Scientist: The site on Acinetobacter SecB, a protein-export chaperone, is mostly β-strand, with greasy side chains lying among charged ones. How does a nanobody cover the first kind while accommodating the second?

The target is: MNIQLTSTKTLFLKVQPPQDDSIEQEEKFSFDYQVEYPESIKNKFIIVIKSLIEHKSGYHLDTIFLAEFKIDSDINDEFKSSKFPFVNAPAIAYPFFRTFIASTLVNCGLEVMYLPSVNFEAMYKKKKENSV

The starting nanobody is: EVQLVESGGGLVQPGGSLRLSCAASGSLRWIVTMAWYRQAPGKGRELVAGIGFFGRTNYADSVKGRFTISRDNAKNTLYLQMNSLRPEDTAVYYCAFEKLSLEELELYEYWGQGTLVTVSS

Folding the sequences together gives this model.
């Protein structure tokens, strides 16, 4: 099975200045992702990354970032339940997302924030344990 | 497709309280923001309060400390608790959701029809 990242897109970006006269704030990165399967196309899936950055300056960045993947066959239920869409695909997408965030901060005149490494396998196991 | 229905508006004395509800139905996956707007007679529509990513809230300066936005995910309902109401809070209040469409890779806005709040002696 051949799987390729075919595109990335930012659907939502909001940059907000501090609400109050803030002094120093701790940096915080809130991150989640989901795997989505468009109904119109059977050989593609999307990693949707949602994030909130609370910058030490008091600015907030809200983002929705997409990574589209194409495979060389139709996606079946076995693929959808496998690790690949939940572990490998987001791990491939994350560096592109990280680069987007870094350049956005620079273009906003804000100090670069180094986003943490993410253990997608650990996140996957946690999601399975909490499945509803 | 998202449908929003506001309720809880009415006539109230200055200093009183009301709780607005916005019941959401339809396809509610990937709702990214939820907000209350209001429009007073002869004025433009203005943001009152919003819930953004990871539950982060924001408020217009004119309502800070008096209004509280909240949501109940189990009931798919957005609330606006309005305390210490003033005559200038008189307006039609609208609920709005932004939803991500993964088929079209776009954000769409959905609006309710509004609920009237009148604050007068």
């Amino acid at each position: 099975m051949n799987i390729q990242l075919t595109s990335t897109k930012t659907l939502f970006l909001k940059v907000q200045p501090p609400q109050d006269d803030s002094i120093e704030q701790e940096e915080k990165f809130s991150f989640d992702y989901q795997v989505e399967y468009p109904e119109s196309i059977k050989n593609k899936f999307i990693i949707v990354i949602k994030s909130l950055i609370e910058h030490k300056s008091g600015y907030h960045l809200d983002t929705i970032f997409l990574a589209e993947f194409k495979i060389d066959s139709d996606i079946n239920d076995e693929f959808k339940s496998s690790k690949f869409p939940f572990v490998n695909a987001p791990a491939i997408a994350y560096p592109f997302f990280r680069t987007f965030i870094a350049s956005t901060l620079v273009n906003c005149g804000l100090e670069v924030m180094y986003l943490p490494s993410v253990n997608f396998e650990a996140m996957y196991k946690k999601k399975k344990e909490n499945s509803v | 497709e998202v449908q929003l229905v506001e309720s809880g508006g009415g006539l109230v004395q200055p200093g009183g309280s009301l709780r607005l509800s916005c019941a959401a139905s339809g396809s509610l996956r990937w709702i990214v923001t939820m907000a209350w707007y209001r429009q007073a007679p002869g004025k433009g529509r203005e943001l009152v309060a919003g819930i953004g990513f990871f539950g982060r809230t924001n408020y217009a300066d004119s309502v800070k400390g008096r209004f509280t936005i909240s949501r109940d995910n189990a009931k798919n309902t957005l609330y606006l608790q309005m305390n210490s109401l003033r005559p200038e809070d008189t307006a039609v209040y609208y609920c709005a959701f932004e939803k991500l469409s993964l088929e079209e890779l776009e954000l769409y806005e959905y609006w309710g029809q509004g609920t009237l709040v009148t604050v007068s002696s």

Colleague: Every structure and outcome here is computed rather than measured, with each replacement judged from a predicted interface. Numbering is sequential along each chain, not an antibody scheme. Replacements are always in the binder, and the partners they touch belong to the target.

Scientist: Take L100N+E103L, in CDR3. Leu100 rests on target Leu11 and Ile64, while Glu103 meets Pro38 and hydrogen-bonds to the Glu39 backbone.

Colleague: This mutant is predicted to be strongly deleterious. It cannot be placed reliably on the target, so lost nonpolar contact and hydrogen bonding are only possible explanations.

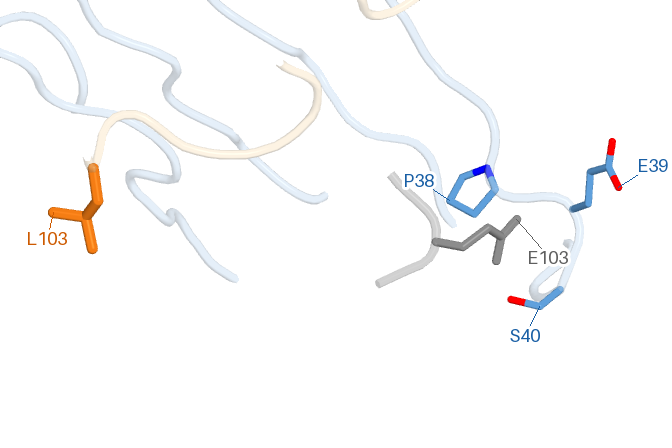
E103L overlaid on the earlier pose near target Pro38, Glu39 and Ser40, with the old side chain gray, the new orange and target residues blue. Throughout, dashed lines are the polar contacts of just the one model drawn; some don't hold up in repeat predictions, and the text doesn't count them.

Scientist: What about F53L+L102I? Phe53 in CDR2 covers target Phe12, Lys50, Asp62, Thr63 and Ile64; Leu102 touches Glu36 and Val48.

Colleague: The pair is predicted to be beneficial and enters the parent sequence. Leu53 keeps Asp62, Thr63 and Ile64, and Ile102 keeps Glu36. Binder Trp30, Thr33 and Glu103 gain contacts, so the loops may settle better.

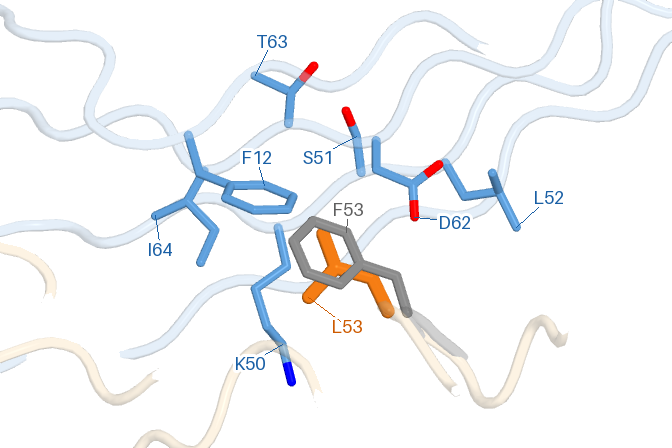
F53L beside target Phe12, Asp62 and Ile64.

Scientist: And G52N+F54M? Gly52 grazes target Asp62, while Phe54 spans Ser30 to Asp32 and Lys50 to Leu52.

Colleague: The prediction is strongly deleterious. Asn52 hydrogen-bonds to Asp62, but Met54 loses Asp32, and binder Val32 and Thr33 leave target Phe12. Replacing glycine may distort the loop, or the flat ring may be missed.

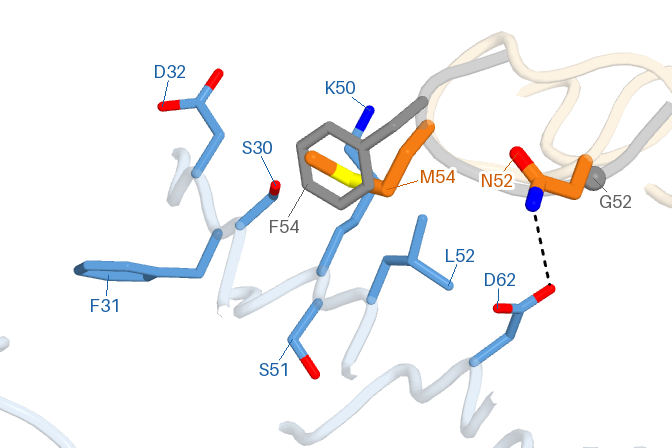
G52N+F54M near target Asp32, Leu52 and Asp62.

Scientist: Consider L105S+L107F. Leu105 lies against target Ile46 and Leu66, its backbone bonded to Lys9; Leu107 touches Phe12.

Colleague: That is predicted to be deleterious. Ser105 hydrogen-bonds to Lys9 and both new residues reach Leu11, but serine seems too short to cover Ile46 and Leu66.

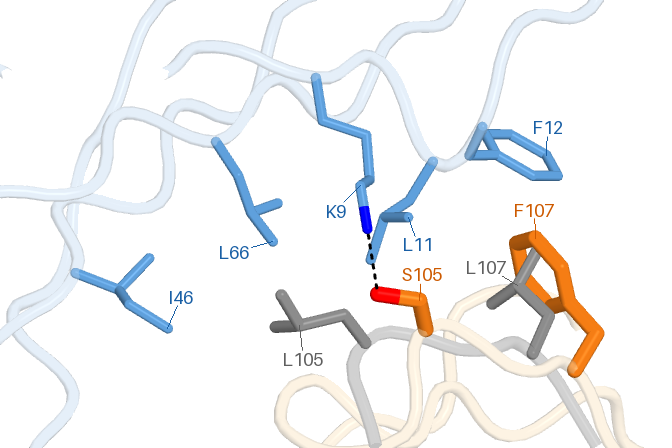
L105S+L107F among target Lys9, Phe12, Ile46 and Leu66.

Scientist: How does W30Y+G52N fare? Trp30 in CDR1 covers target Gln34, Val48 and Lys50 and hydrogen-bonds to Glu36; Gly52 sits by Asp62.

Colleague: It is predicted to be strongly deleterious. Tyr30 keeps most partners, losing Lys50, and Asn52 again bonds to Asp62. Two large setbacks sharing Asn52 cast suspicion on it without isolating it.

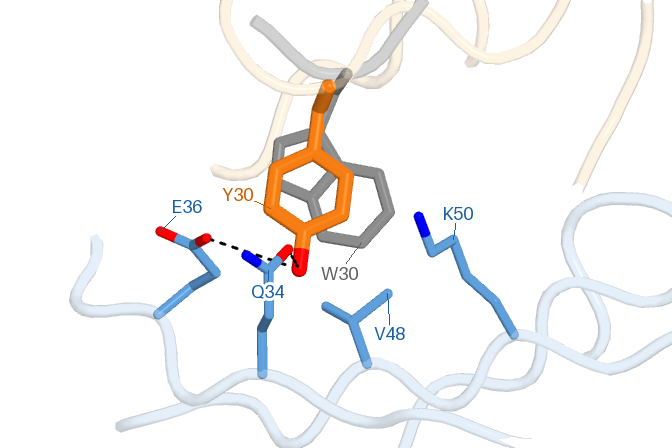
W30Y against target Gln34, Glu36, Val48 and Lys50.

Scientist: What of L53I+F54S? Leu53 contacts target Asp62 to Ile64, and Phe54 bridges the strands carrying Phe31 and Ser51.

Colleague: A deleterious effect is predicted. Ile53 adds Phe12, but Ser54 holds only Leu52, so losing the ring's broad coverage is the likelier cause.

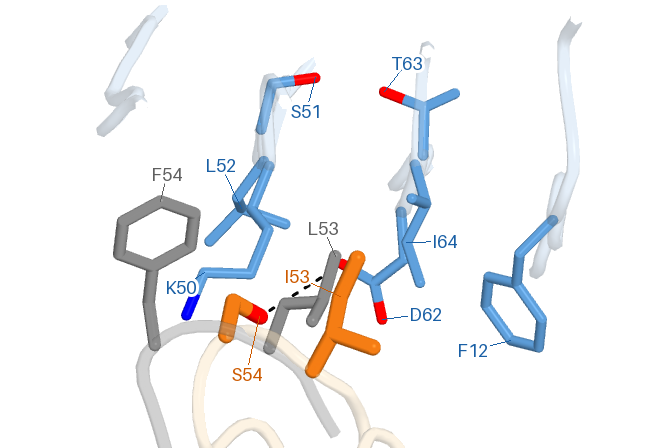
L53I+F54S near target Phe12, Leu52 and Ile64.

Scientist: Then W30I+N58D+E103Y? Trp30 covers the target's Glu36 patch, Asn58 skims Lys14, Gln16 and Gln19, and Glu103 hydrogen-bonds to Glu39 and Ser40.

Colleague: Together they are predicted to be strongly deleterious. Asp58 bonds to Gln16 and Gln19, but Ile30 retains only Gln34 and Tyr103 only Glu39. Binder Leu53 also slips off Thr63 and Ile64, suggesting several anchors loosen at once.

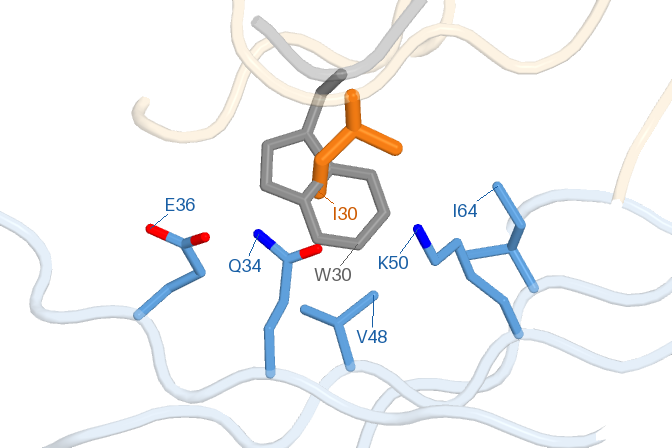
W30I beside target Gln34, Glu36 and Val48.

Scientist: And T57R+E103T? Thr57 hardly reaches target Gln19, whereas Glu103 engages the loop from Pro38 to Ser40.

Colleague: This one is predicted to be deleterious. Neither new residue finds a stable partner, and the lost hydrogen bonds to that loop probably matter.

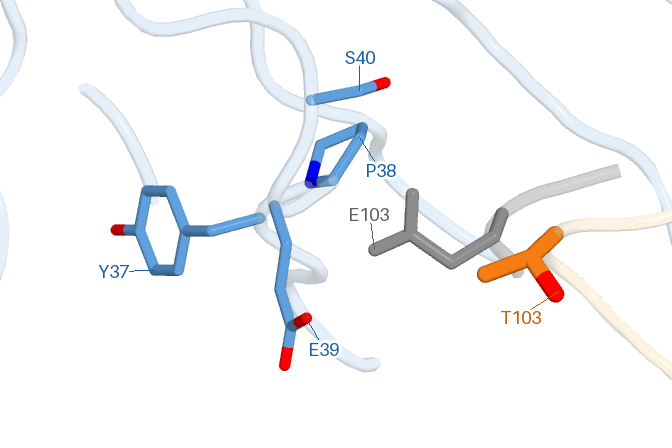
E103T by target Pro38, Glu39 and Ser40.

Scientist: Take Y59L+L105M. Tyr59 brushes target Gln19, and Leu105 meets Lys9, Ile46 and Leu66.

Colleague: They are predicted to be neutral, so the parent sequence stays. Leu59 remains peripheral, and Met105 preserves the backbone bond and nonpolar contacts, apparently doing leucine's job.

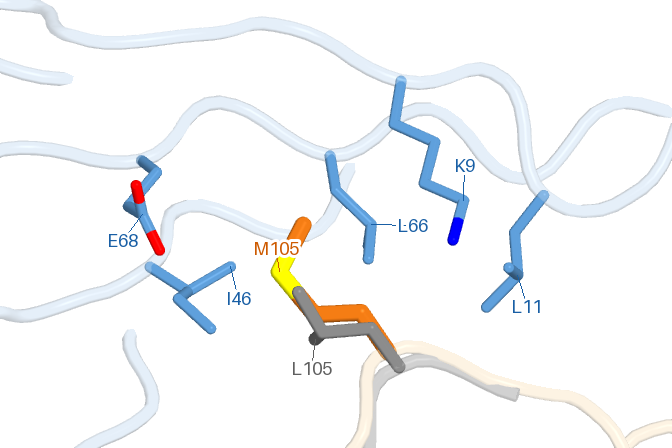
L105M with target Lys9, Ile46 and Leu66.

Scientist: What about G52D+L100H+L107I? Gly52 lies near target Asp62, Leu100 on Leu11, and Leu107 on Phe12.

Colleague: The combination is predicted to be strongly deleterious, with no dependable binding geometry to inspect. Repulsion between binder Asp52 and target Asp62 is plausible, as is a poor fit for polar histidine.

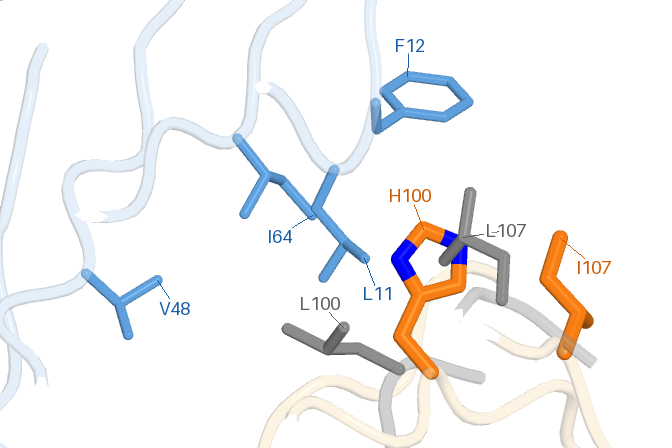
L100H+L107I with target Leu11, Phe12 and Ile64.

Scientist: And L100Y+E103Y, where Leu100 touches target Leu11 and Glu103 holds Pro38 to Ser40?

Colleague: The predicted effect is strongly deleterious. Tyr100 adds Phe12, but Tyr103 keeps only Pro38, and binder Leu105 loses its backbone bond to Lys9. Two bulky rings may displace CDR3.

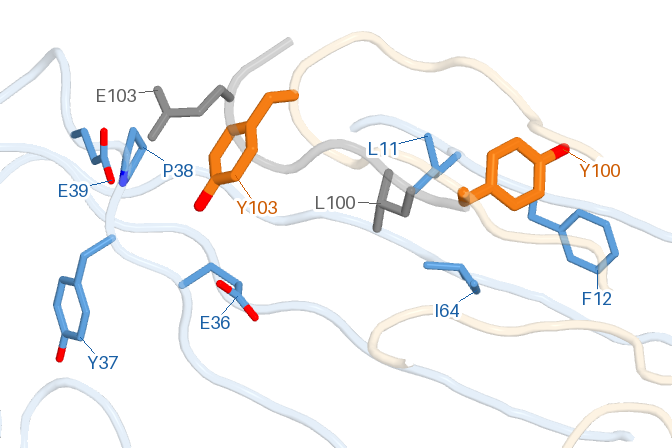
L100Y+E103Y near target Leu11, Phe12 and Pro38.

Scientist: How about F54Q+N58Y? Phe54 lies across the target's Phe31 and Ser51 strands; Asn58 just reaches Lys14, Gln16 and Gln19.

Colleague: That mutant is predicted to be deleterious. Tyr58 settles against Lys14 and Gln16, while Gln54 bonds to Ser30 and touches Leu52. Those contacts apparently cannot make up for the phenyl ring.

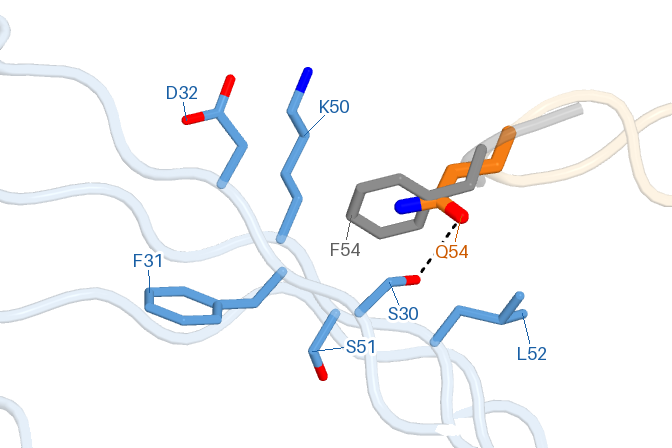
F54Q beside target Ser30, Phe31 and Leu52.

Scientist: Consider R29K+L100Q. Arg29 forms a salt bridge with target Glu36, and Leu100 contacts Leu11.

Colleague: These are predicted to be strongly deleterious. Both new residues keep those partners, so their contacts hardly explain it. Binder Leu105 loses Leu66 and Leu107 loses Phe12, hinting that glutamine unsettles CDR3.

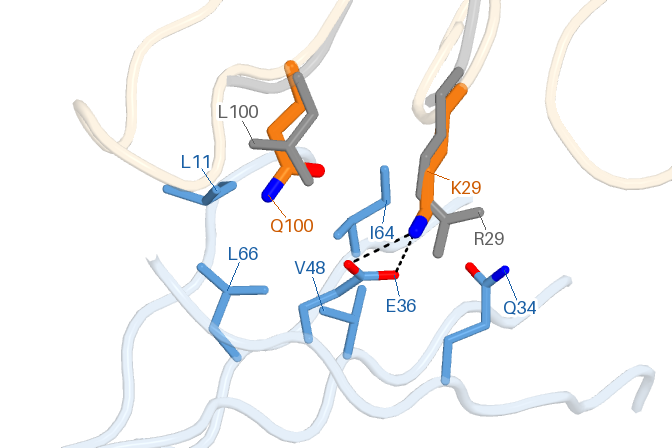
R29K+L100Q with target Leu11 and Glu36.

Scientist: What of W30L+N58D+L105R? Trp30 covers target Gln34, Glu36, Val48 and Lys50; Asn58 grazes Lys14; Leu105 meets Lys9, Ile46 and Leu66.

Colleague: The trio is predicted to be beneficial and joins the parent sequence. Leu30 touches only Glu36, but Asp58 forms a salt bridge with Lys14. Arg105 keeps leucine's contacts while its charged tip reaches Glu68, and binder Arg56 pairs with Asp62. Complementary charges probably help, though no single replacement can take the credit, and Asp58 also appeared in a deleterious mutant.

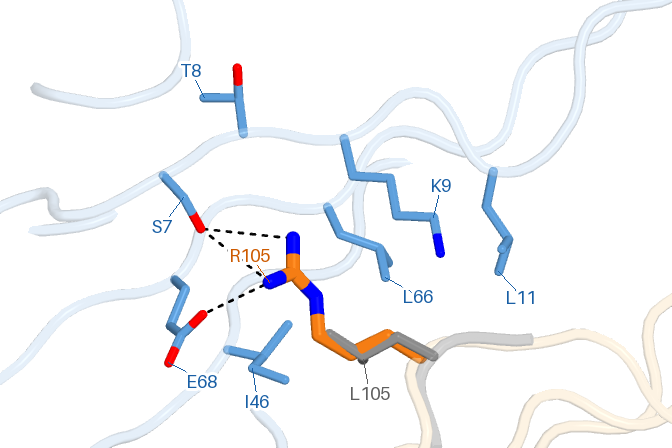
L105R among target Lys9, Ile46, Leu66 and Glu68.

Scientist: And L53F+I102L+R105L? Leu53 now touches target Asp62 and Ile64, Ile102 touches Glu36 and Pro38, and Arg105 spans Lys9, Ile46, Leu66 and Glu68.

Colleague: Restoring these starting residues is predicted to be deleterious. Phe53 gains Phe12 and Thr63, and Leu102 keeps both partners, but Leu105 gives up Ile46 and the Glu68 salt bridge, a likely cost.

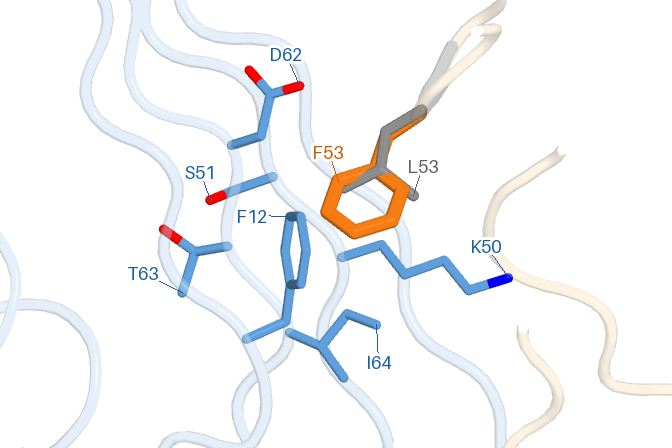
L53F against target Phe12, Asp62 and Ile64.

Scientist: Take L100I+E104R. Leu100 rests on target Leu11 and Val48, while Glu104 has no lasting partner.

Colleague: The prediction is beneficial, and both pass into the parent sequence. Ile100 keeps Leu11, Arg104 remains unengaged, and binder Ile102 gains Ile46. The contacts explain little; loop shape or overall charge might contribute.

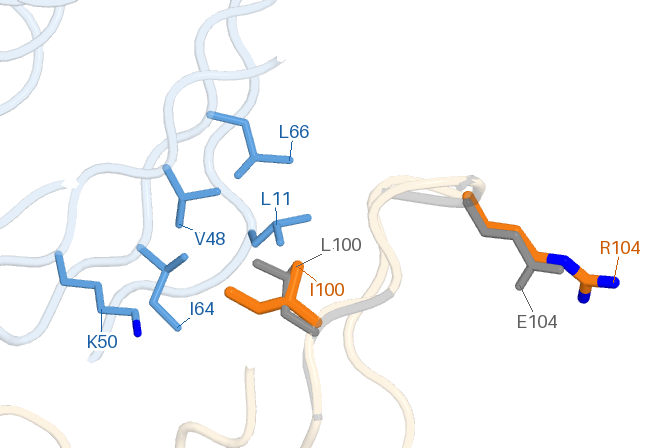
L100I+E104R with target Leu11, Val48 and Ile64.

Scientist: How does R29P+L30P+F54R fare? Arg29 and Leu30 both meet target Glu36, and Phe54 covers Ser30 to Asp32 and Lys50 to Leu52.

Colleague: It is predicted to be strongly deleterious. The prolines make little contact, sacrificing the Glu36 salt bridge and perhaps bending CDR1. Arg54 pairs with Asp32 but loses Lys50 and Ser51.

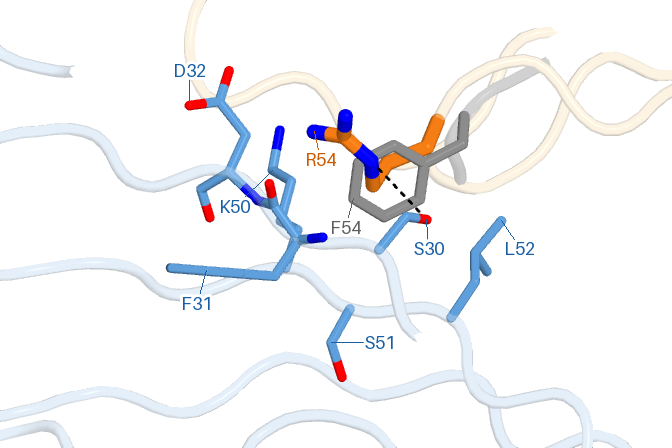
F54R near target Ser30, Asp32 and Leu52.

Scientist: And L30R+L53K? Leu30 touches target Glu36, and Leu53 sits on Lys50, Asp62 and Ile64.

Colleague: A strongly deleterious effect is predicted. Arg30 pairs with Glu36, but Lys53 leaves its patch and merely brushes Asp32, while binder Arg56 loses its Asp62 salt bridge. A positive charge probably fits poorly beside target Lys50 and Ile64.

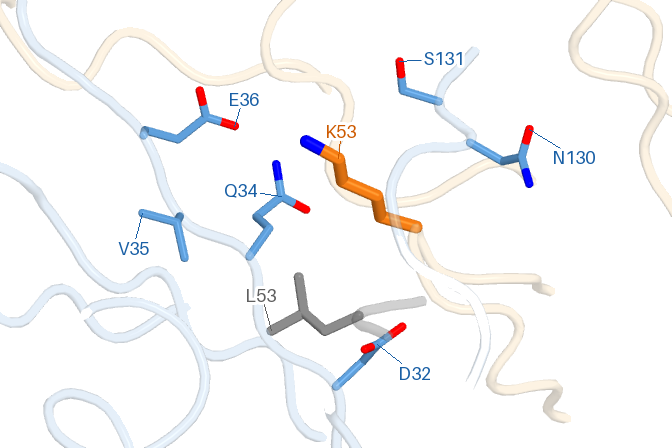
L53K near target Asp32, Gln34 and Glu36, with the old binder overlaid on the new pose.

Scientist: Which design comes out best overall?

Colleague: The one carrying W30L+F53L+N58D+L100I+L102I+E104R+L105R. It is predicted to be far better than the start, with a confidently modelled interface.

Its sequence is: EVQLVESGGGLVQPGGSLRLSCAASGSLRLIVTMAWYRQAPGKGRELVAGIGLFGRTDYADSVKGRFTISRDNAKNTLYLQMNSLRPEDTAVYYCAFEKISIERRELYEYWGQGTLVTVSS

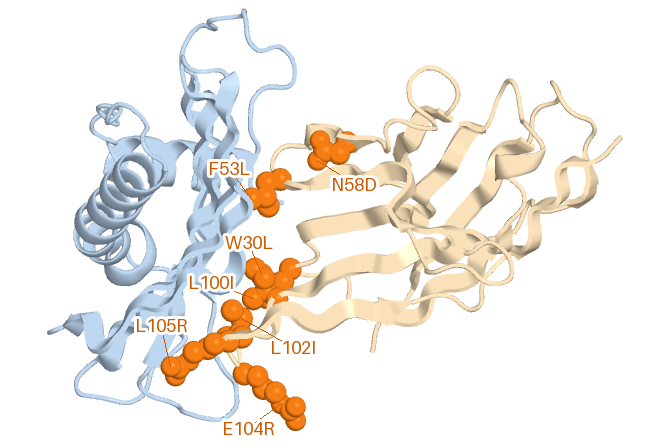
The whole final complex, with the target pale blue, the binder pale orange and side chains differing from the start as orange spheres.

Scientist: So what does this target want from a binder?

Colleague: The predictions favor nonpolar coverage of the strands combined with matched charges. On the binder, that means aromatic Phe54 across two strands, and aliphatic side chains at 53, 100, 102 and 107. Binder Arg29, Arg56, Asp58 and Arg105 pair with target Glu36, Asp62, Lys14 and Glu68, respectively. Position 105 suits a chain long enough to cover target Ile46 and Leu66 too, and binder Glu103 supplies hydrogen bonds to the loop at Glu39 and Ser40.

They disfavor replacing binder Gly52, Phe54 or Glu103, putting polar or aromatic residues at 100, lysine at 53, or prolines at 29 and 30. Because the replacements came in groups, these preferences remain inferences. Throughout, a new hydrogen bond or salt bridge is not enough by itself, and must be weighed against the contacts given up for it.